The target is a ricin B lectin domain-containing protein from Dikarya.

Target sequence: MAPMYLYGSTLPQPGKSYAIHEYSVYEDFQGQKGSSNALTVSNTDVMIQKWEWQPTQEWECVEKDGWLGFICRASTAGKRGAYLGYNAKEYLVCTAQYQDKWEHFLVEGVDGGNQGYWLKMRKEDHLAFVGIVEHHWTKMLRDPTTKWGFTEWT

Starting minibinder sequence: SAEELLEEFEELGLAEDFSDAYNDLKEQYEEYVSEDLSEDFDEEDYAAAVAEARSILDRYRARQ

Computed backbone of the complex, before any changes:
């Protein structure tokens, strides 16, 4: 069933880079239909924008102490980019220079990955789900609302 | 300023949850105070470590 293979159907692997995008069945076969949106750094803010394979949409996956992390080297927050994390209002930002608690991620398959992935982050005493709010911002939410895809960067 | 930030991290119990930022600042501060700003000391790296620790502390306090 090759036509339904999704770029975002695989778990992200440390050491590889990915586009992190809205999950879509119709776009995962080729990743080329142009209607999907991806996590995008604008200076140090994180927004959902049209997936265009820009350097601001390239996320290097890392792992430390059982937690995944994501680095965008196009972030202006540091000489070598920054880690994806969240700010005091729980919006996602790309400002951190280290992968500490606020930059820890887990990725969980929806229906074993057949319907994309939940992207989760650490709050004080539980995990929260990363979701899209206000059309183009991303935020930690109590309930899962957004399924994510991870498509390997070549 | 670095000494104060390190003390606050320790007092607030943040050194474990933010161990990478804490340890980098500590190492930069120890080098800063133990030498006459040698040619190996990078003042920009020191300032970056201070800025990161302050940002963490400000965000932590804003969430309390």

All structures and binding effects described here were inferred by computation, and none was observed experimentally.

The first mutant combined Ala21→Ile in the binder's helix 2 with Arg54→Gln in helix 3, and was predicted to weaken binding sharply. Ala21 had rested against the target's Tyr98 and hydrogen-bonded through its backbone to the target's Asp100, while Arg54 had no consistent partner. The mutant could not be placed reliably on the target, and the old contacts did not explain why. The starting design remained the running best.

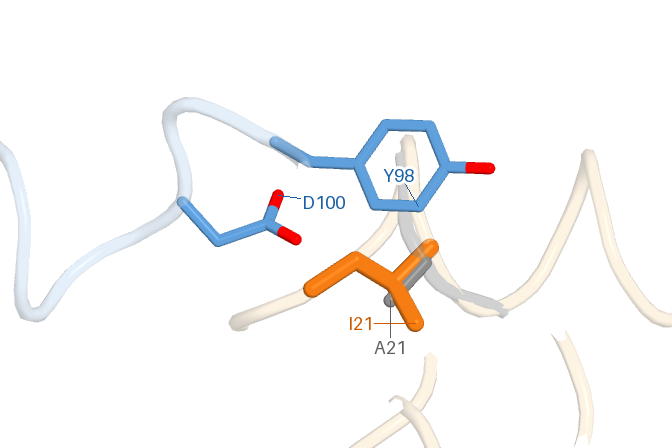
Ala21→Ile is overlaid on the earlier pose near target Tyr98 and Asp100, with the old side chain gray, the new one orange and target residues blue. Only one of the repeated predictions is pictured each time, with dashes for its possible hydrogen bonds; the text goes by what most predictions agree on, which may be fewer bonds.

Pairing Ala21→Ile with Arg63→Gln, near the end of helix 3, was predicted to strengthen binding. Ile21 kept alanine's contacts. Arg63 had hydrogen-bonded to the backbone of target Ala88 and formed salt bridges with target Glu90 and Glu124, but also lay near the like-charged target Lys123. Gln63 only grazed Ala88. Elsewhere, binder Asp17 gained a salt bridge to target Arg122, binder Asp20 a hydrogen bond to the backbone of target Gln99, and binder Ile56 a contact with target Trp102. These gains may have outweighed the losses, though neither edit could be credited alone.

Both edits entered the running best. Since isoleucine was tolerated here, Arg54→Gln became the likelier cause of the earlier setback.

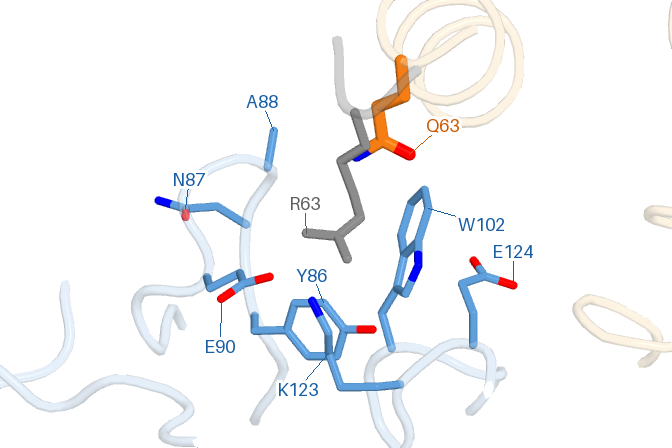
Arg63→Gln is shown with target residues including Ala88, Glu90, Lys123 and Glu124.

Phe18→Leu, in the loop before helix 2, together with Asp20→Thr, was predicted to weaken binding greatly. Phe18 had lain against the target's Asp100, Lys101 and Trp102, and Asp20 had formed a salt bridge with the target's Lys64. No dependable pose emerged. Leucine may have covered that patch less well than a flat aromatic ring, but threonine's share was unknown.

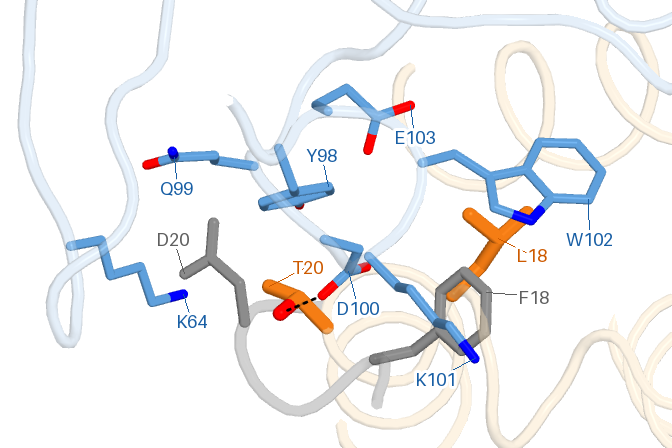
Asp20→Thr and Phe18→Leu appear with target residues including Lys64, Asp100, Lys101 and Trp102.

A large predicted weakening also followed Ile21→Asp with Glu52→Tyr in helix 3. Both original side chains had touched the target's Tyr98, and Glu52 had hydrogen-bonded to the backbone of target Gln97. The new arrangement was uncertain. Aspartate at 21 would have replaced a nonpolar contact with a negative charge near the target's Asp100, a plausible source of repulsion.

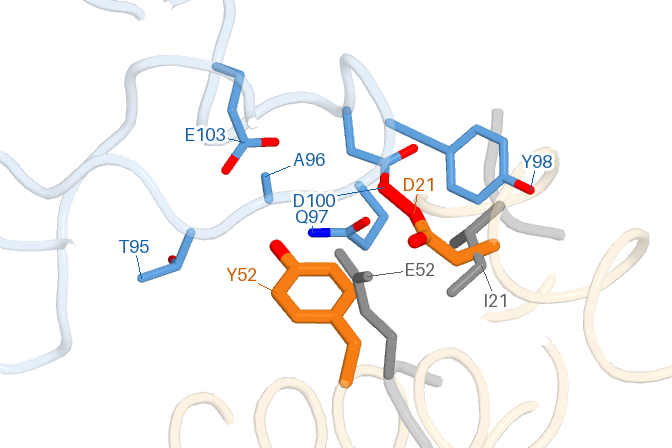
Glu52→Tyr and Ile21→Asp are shown among target residues including Gln97, Tyr98 and Asp100.

Asp20→Ala with Glu52→Tyr was predicted to strengthen binding. Ala20 gave up the bonds to target Lys64 and Gln99, but still touched target Tyr98, kept its backbone hydrogen bond to target Asp100, and no longer held a like charge beside that aspartate. Tyr52 preserved the hydrogen bond to the target's Gln97 backbone and extended the packing from Gln97 and Tyr98 to Ala96. Less repulsion and a broader contact surface could both have helped.

This mutant became the running best, now carrying Ala20, Ile21, Tyr52 and Gln63. It also suggested that Asp21 had been the previous mutant's problem.

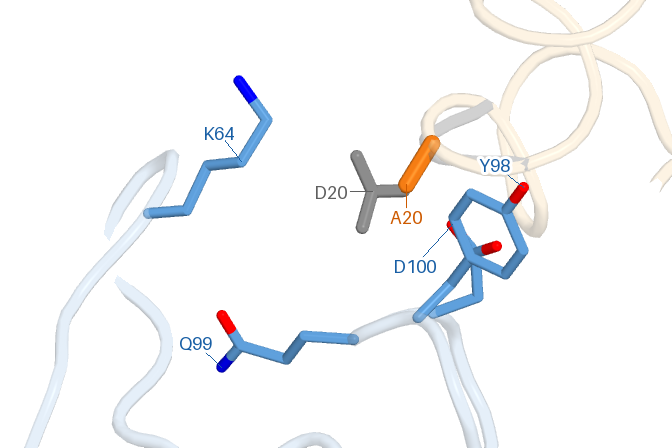
Asp20→Ala is shown beside target Lys64, Tyr98, Gln99 and Asp100.

Tyr52→Phe and Arg59→Ala, both in helix 3, were predicted to weaken binding severely. Phenylalanine lacks the hydroxyl with which tyrosine could bond to the target's Gln97. Arg59 had hydrogen-bonded to the backbones of target Tyr86 and Asn87 and lain against target Asn87, Ala88 and Trp102, a span beyond alanine's reach. Either loss might explain why no clear binding mode was found.

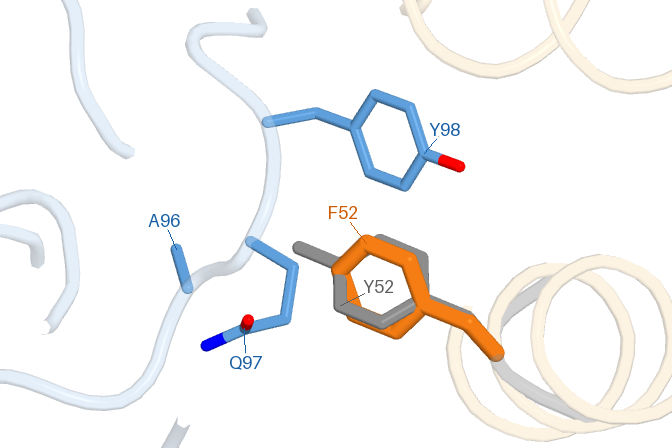
Tyr52→Phe is overlaid on the earlier pose beside target Ala96, Gln97 and Tyr98.

For Ile21→Ala with Tyr52→Arg, the prediction was much weaker binding. Both old residues had packed against the target's Tyr98, and the mutant had no trustworthy placement. Arginine can donate hydrogen bonds, but its flexible chain may have been a poor substitute for a ring, particularly with less nonpolar bulk at 21.

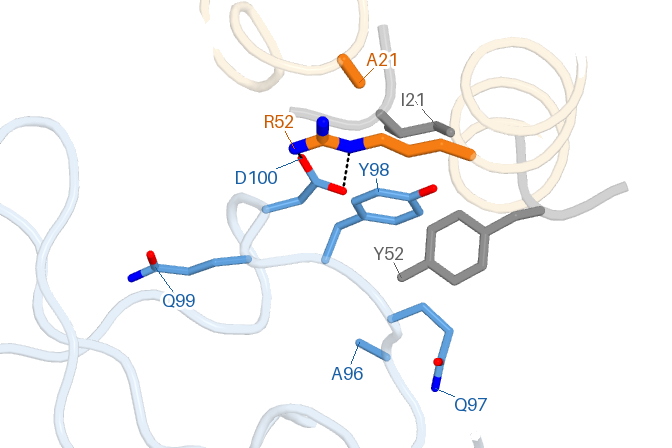
Tyr52→Arg and Ile21→Ala are shown along the target stretch from Ala96 to Asp100.

Phe18→Tyr with Tyr52→Phe was predicted to weaken binding substantially. These edits added a hydroxyl to the ring lying against the target's Asp100, Lys101 and Trp102, and removed one from the ring bonded to the target's Gln97. The pose was unresolved, so crowding at 18 could not be distinguished from a lost hydrogen bond at 52.

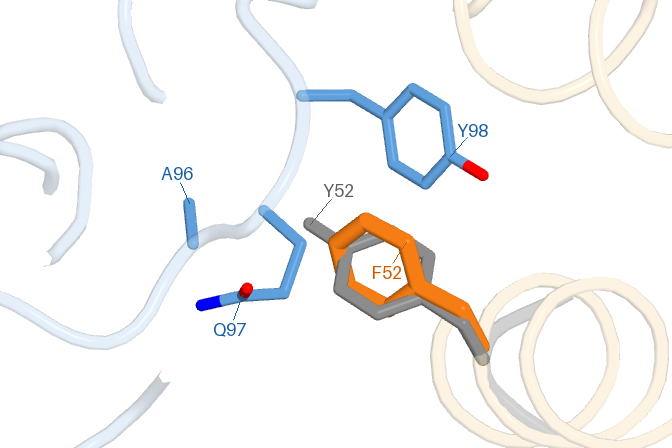
Tyr52→Phe is superimposed on the earlier pose with target Ala96, Gln97 and Tyr98.

Near the end of helix 3, Tyr60→Met and Gln63→Leu were predicted to weaken binding markedly. Met60 packed against the target's Trp102, which Tyr60 had only brushed, while Leu63 lost glutamine's faint contacts with target Ala88 and Trp102. The binder shifted, and its Tyr52 lost the hydrogen bond to target Gln97. Closer packing at one spot apparently did not repay the disturbance elsewhere.

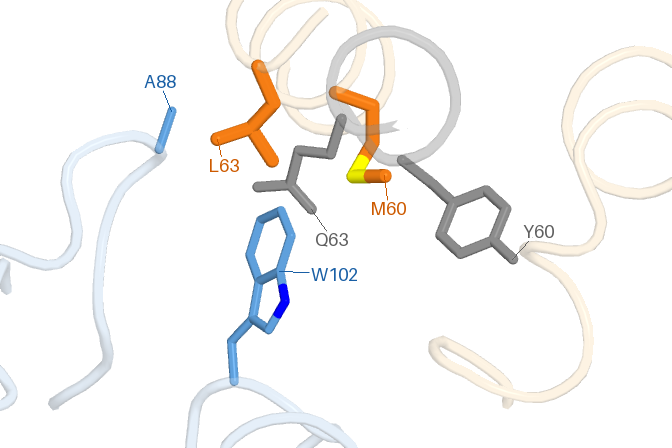
Gln63→Leu and Tyr60→Met appear beside target Ala88 and Trp102.

Binding was predicted to weaken steeply with Ala20→Asp and Tyr52→Asn, and no convincing pose was obtained. Aspartate restored a negative charge near the target's Asp100. That charge had been tolerated earlier, so suspicion also fell on asparagine, probably too short to reproduce tyrosine's contacts with target Ala96, Gln97 and Tyr98.

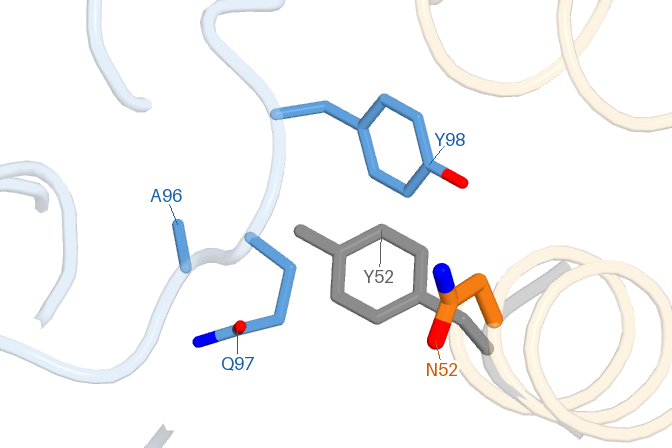
Tyr52→Asn is laid onto the earlier pose near target Ala96, Gln97 and Tyr98.

Ala20→Gly with Ile21→Leu was predicted to weaken binding considerably. Both positions kept their backbone hydrogen bonds to the target's Asp100, and Leu21 still touched the target's Tyr98, but Gly20 did not. Binder Tyr52 also lost its packing and hydrogen bond with target Gln97. Small changes in helix 2 thus seemed to affect how helix 3 sat, perhaps through glycine's flexibility or leucine's different branching.

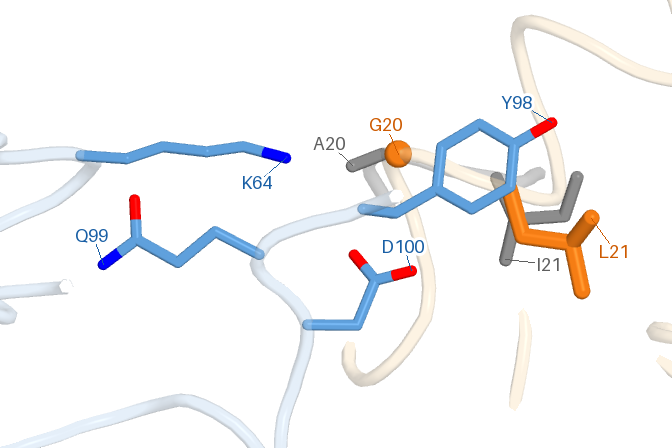
Ala20→Gly and Ile21→Leu are shown with target Lys64, Tyr98, Gln99 and Asp100.

Combining Ala20→Asp with Arg59→Leu gave a large predicted weakening of binding, with no reliable pose. Leucine offers a nonpolar surface, but cannot make arginine's side-chain hydrogen bonds to the backbones of target Tyr86 and Asn87. The charge returning near the target's Asp100 may have added to the cost.

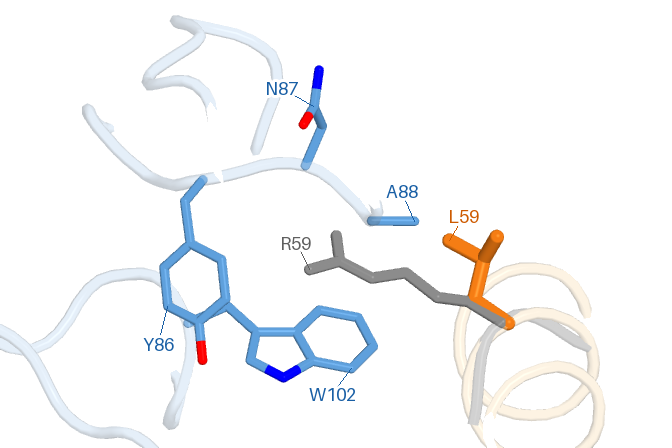
Arg59→Leu is overlaid on the earlier pose beside target Tyr86, Asn87, Ala88 and Trp102.

Ile21→Ala and Tyr52→Glu restored the starting residues at those positions and were predicted to weaken binding greatly. Ala21 kept its backbone bond to the target's Asp100 but no longer touched the target's Tyr98. Glu52 still bonded to the backbone of target Gln97 and packed against Gln97 and Tyr98, but did not reach Ala96. Because these hydrogen bonds survived, the comparison suggested that the larger side chains' packing mattered too.

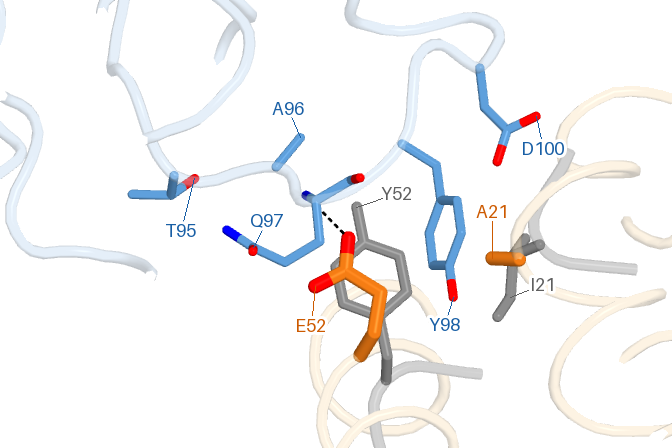
Tyr52→Glu and Ile21→Ala appear with target residues including Ala96, Gln97, Tyr98 and Asp100.

Phe18→Leu with Ile56→Leu in helix 3 was predicted to weaken binding heavily. Both original residues had rested on the target's Trp102, and the mutant's position could not be established. The replacements were still hydrophobic, which hinted that this surface needed particular shapes as well as nonpolar character.

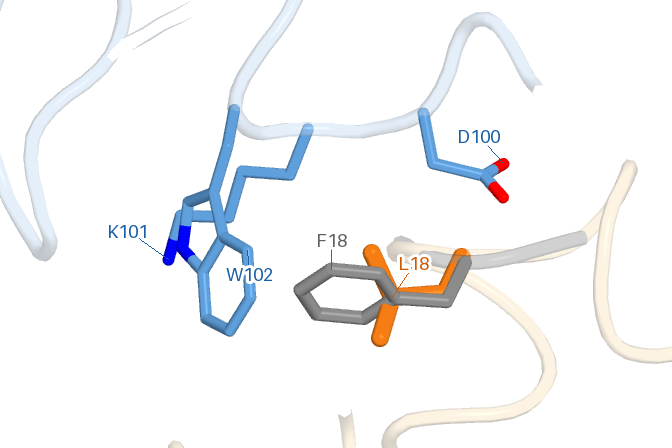
Phe18→Leu is superimposed on the earlier pose with target Asp100, Lys101 and Trp102.

Asp17→Tyr, in the binder's loop, and Tyr52→Leu were together predicted to weaken binding sharply. Asp17 had formed salt bridges with the target's Lys101 and Arg122, along with a backbone-to-backbone hydrogen bond to Lys101. Neutral tyrosine could not form those salt bridges, nor could leucine supply the side-chain bond to target Gln97. Either change might account for the lack of a settled pose.

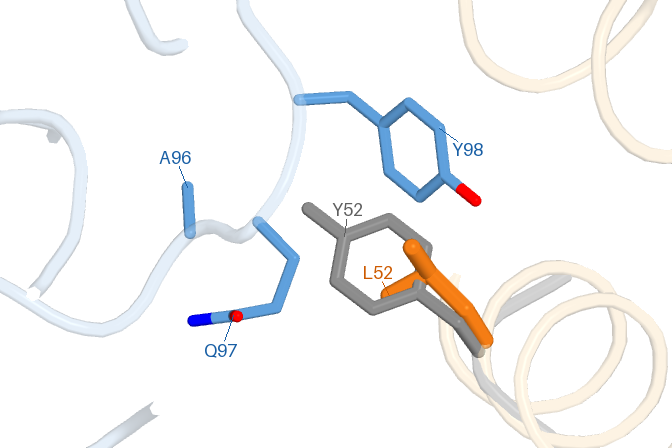
Tyr52→Leu is laid onto the earlier pose beside target Ala96, Gln97 and Tyr98.

The mutant carrying Phe18→Ile and Tyr52→Phe was predicted to bind far more weakly, and its placement was uncertain. It lost the ring against the target's Lys101 and Trp102 and the hydroxyl facing the target's Gln97. Phe52 had now fared poorly with three different companion edits, suggesting that the hydroxyl mattered, although each companion could itself have been harmful.

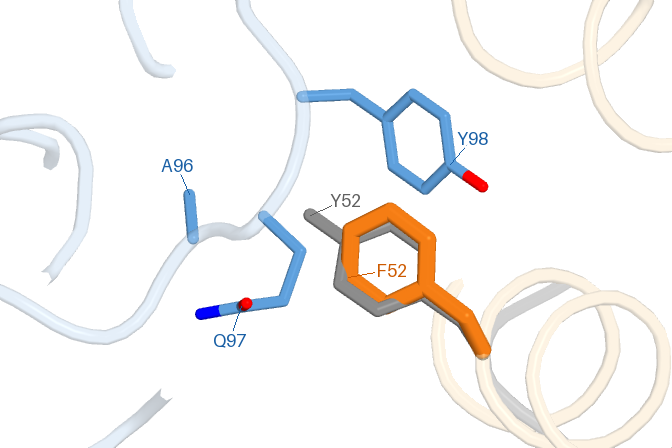
Tyr52→Phe is overlaid on the earlier pose next to target Ala96, Gln97 and Tyr98.

Asp24→Ser in helix 2 with Arg59→Gln was predicted to weaken binding severely. Asp24 had both touched and hydrogen-bonded to the target's Tyr98, while Arg59 had reached the backbones of target Tyr86 and Asn87. No credible pose remained. Both replacements can form hydrogen bonds, but they are shorter and uncharged, and may have fallen short of these partners.

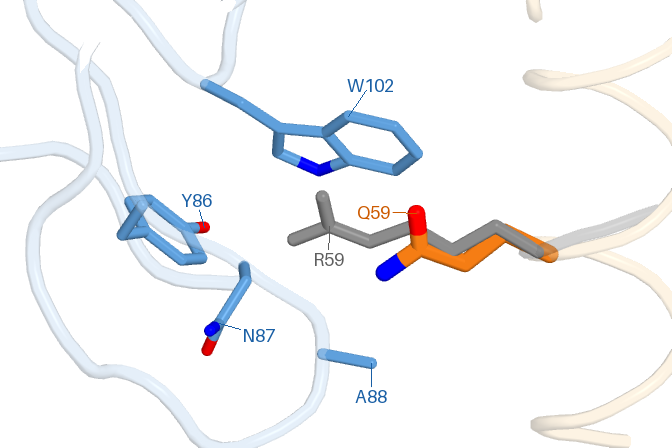
Arg59→Gln is superimposed on the earlier pose with target Tyr86, Asn87, Ala88 and Trp102.

With Ala20→Gly and Ile21→Glu, binding was predicted to weaken greatly, and the binder could not be placed with confidence. Both old side chains had packed on the target's Tyr98. Glycine removed one and may have loosened the helix, while glutamate, like aspartate before it, probably brought an unfavorable charge near the target's Asp100.

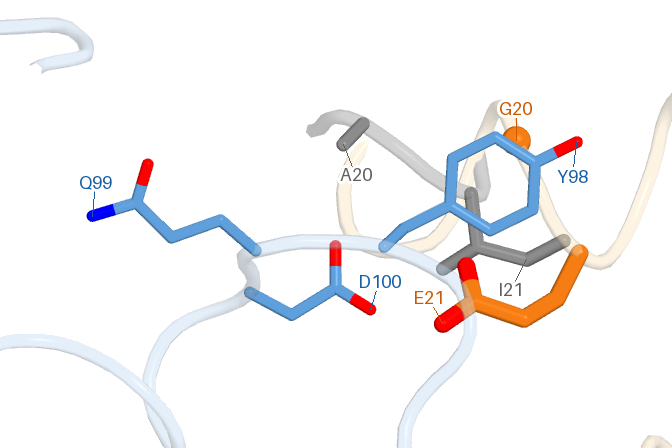
Ile21→Glu and Ala20→Gly are shown with target Tyr98, Gln99 and Asp100.

The best design overall carried Asp20→Ala, Ala21→Ile, Glu52→Tyr and Arg63→Gln. It had a confidently modelled interface and was predicted to bind far more strongly than the starting design.

Final sequence: SAEELLEEFEELGLAEDFSAIYNDLKEQYEEYVSEDLSEDFDEEDYAAAVAYARSILDRYRAQQ

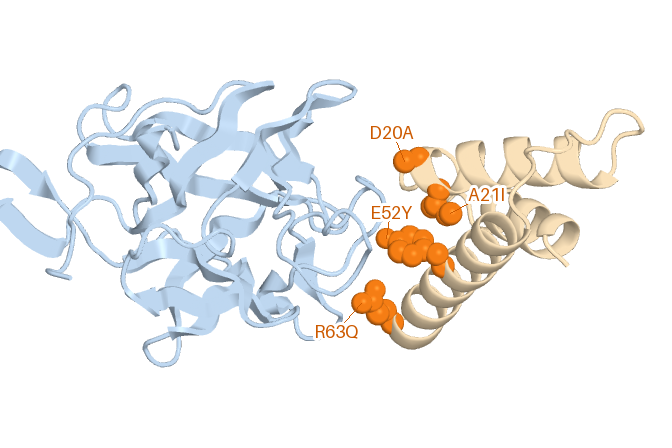
The whole final complex is shown with the target pale blue, the binder pale orange and side chains that differ from the start as orange spheres.

The predictions favored a binder fitted closely to the target loop from Ala96 to Trp102, though paired edits left each position's contribution an inference. The backbone of binder residues 19 to 21 hydrogen-bonded to target Asp100. Around target Tyr98, the favored binder residues were a small, neutral alanine at 20, a branched, nonpolar isoleucine at 21, and a hydrogen-bonding aspartate at 24. At 52, tyrosine combined broad packing with a bond to the target's Gln97 backbone.

Further along, the predictions favored an acidic binder residue at 17 for target Lys101 and Arg122, with phenylalanine at 18 and isoleucine at 56 against target Trp102. Position 59 suited a long hydrogen-bond donor, arginine, reaching the backbones of target Tyr86 and Asn87. The binder's starting salt bridges from positions 20 and 63 were dispensable. The predictions argued against acids at 21, glycine at 20, replacing Phe18, Tyr52 or Arg59 even with similar residues, and adding packing near the end of helix 3 at the cost of the overall pose.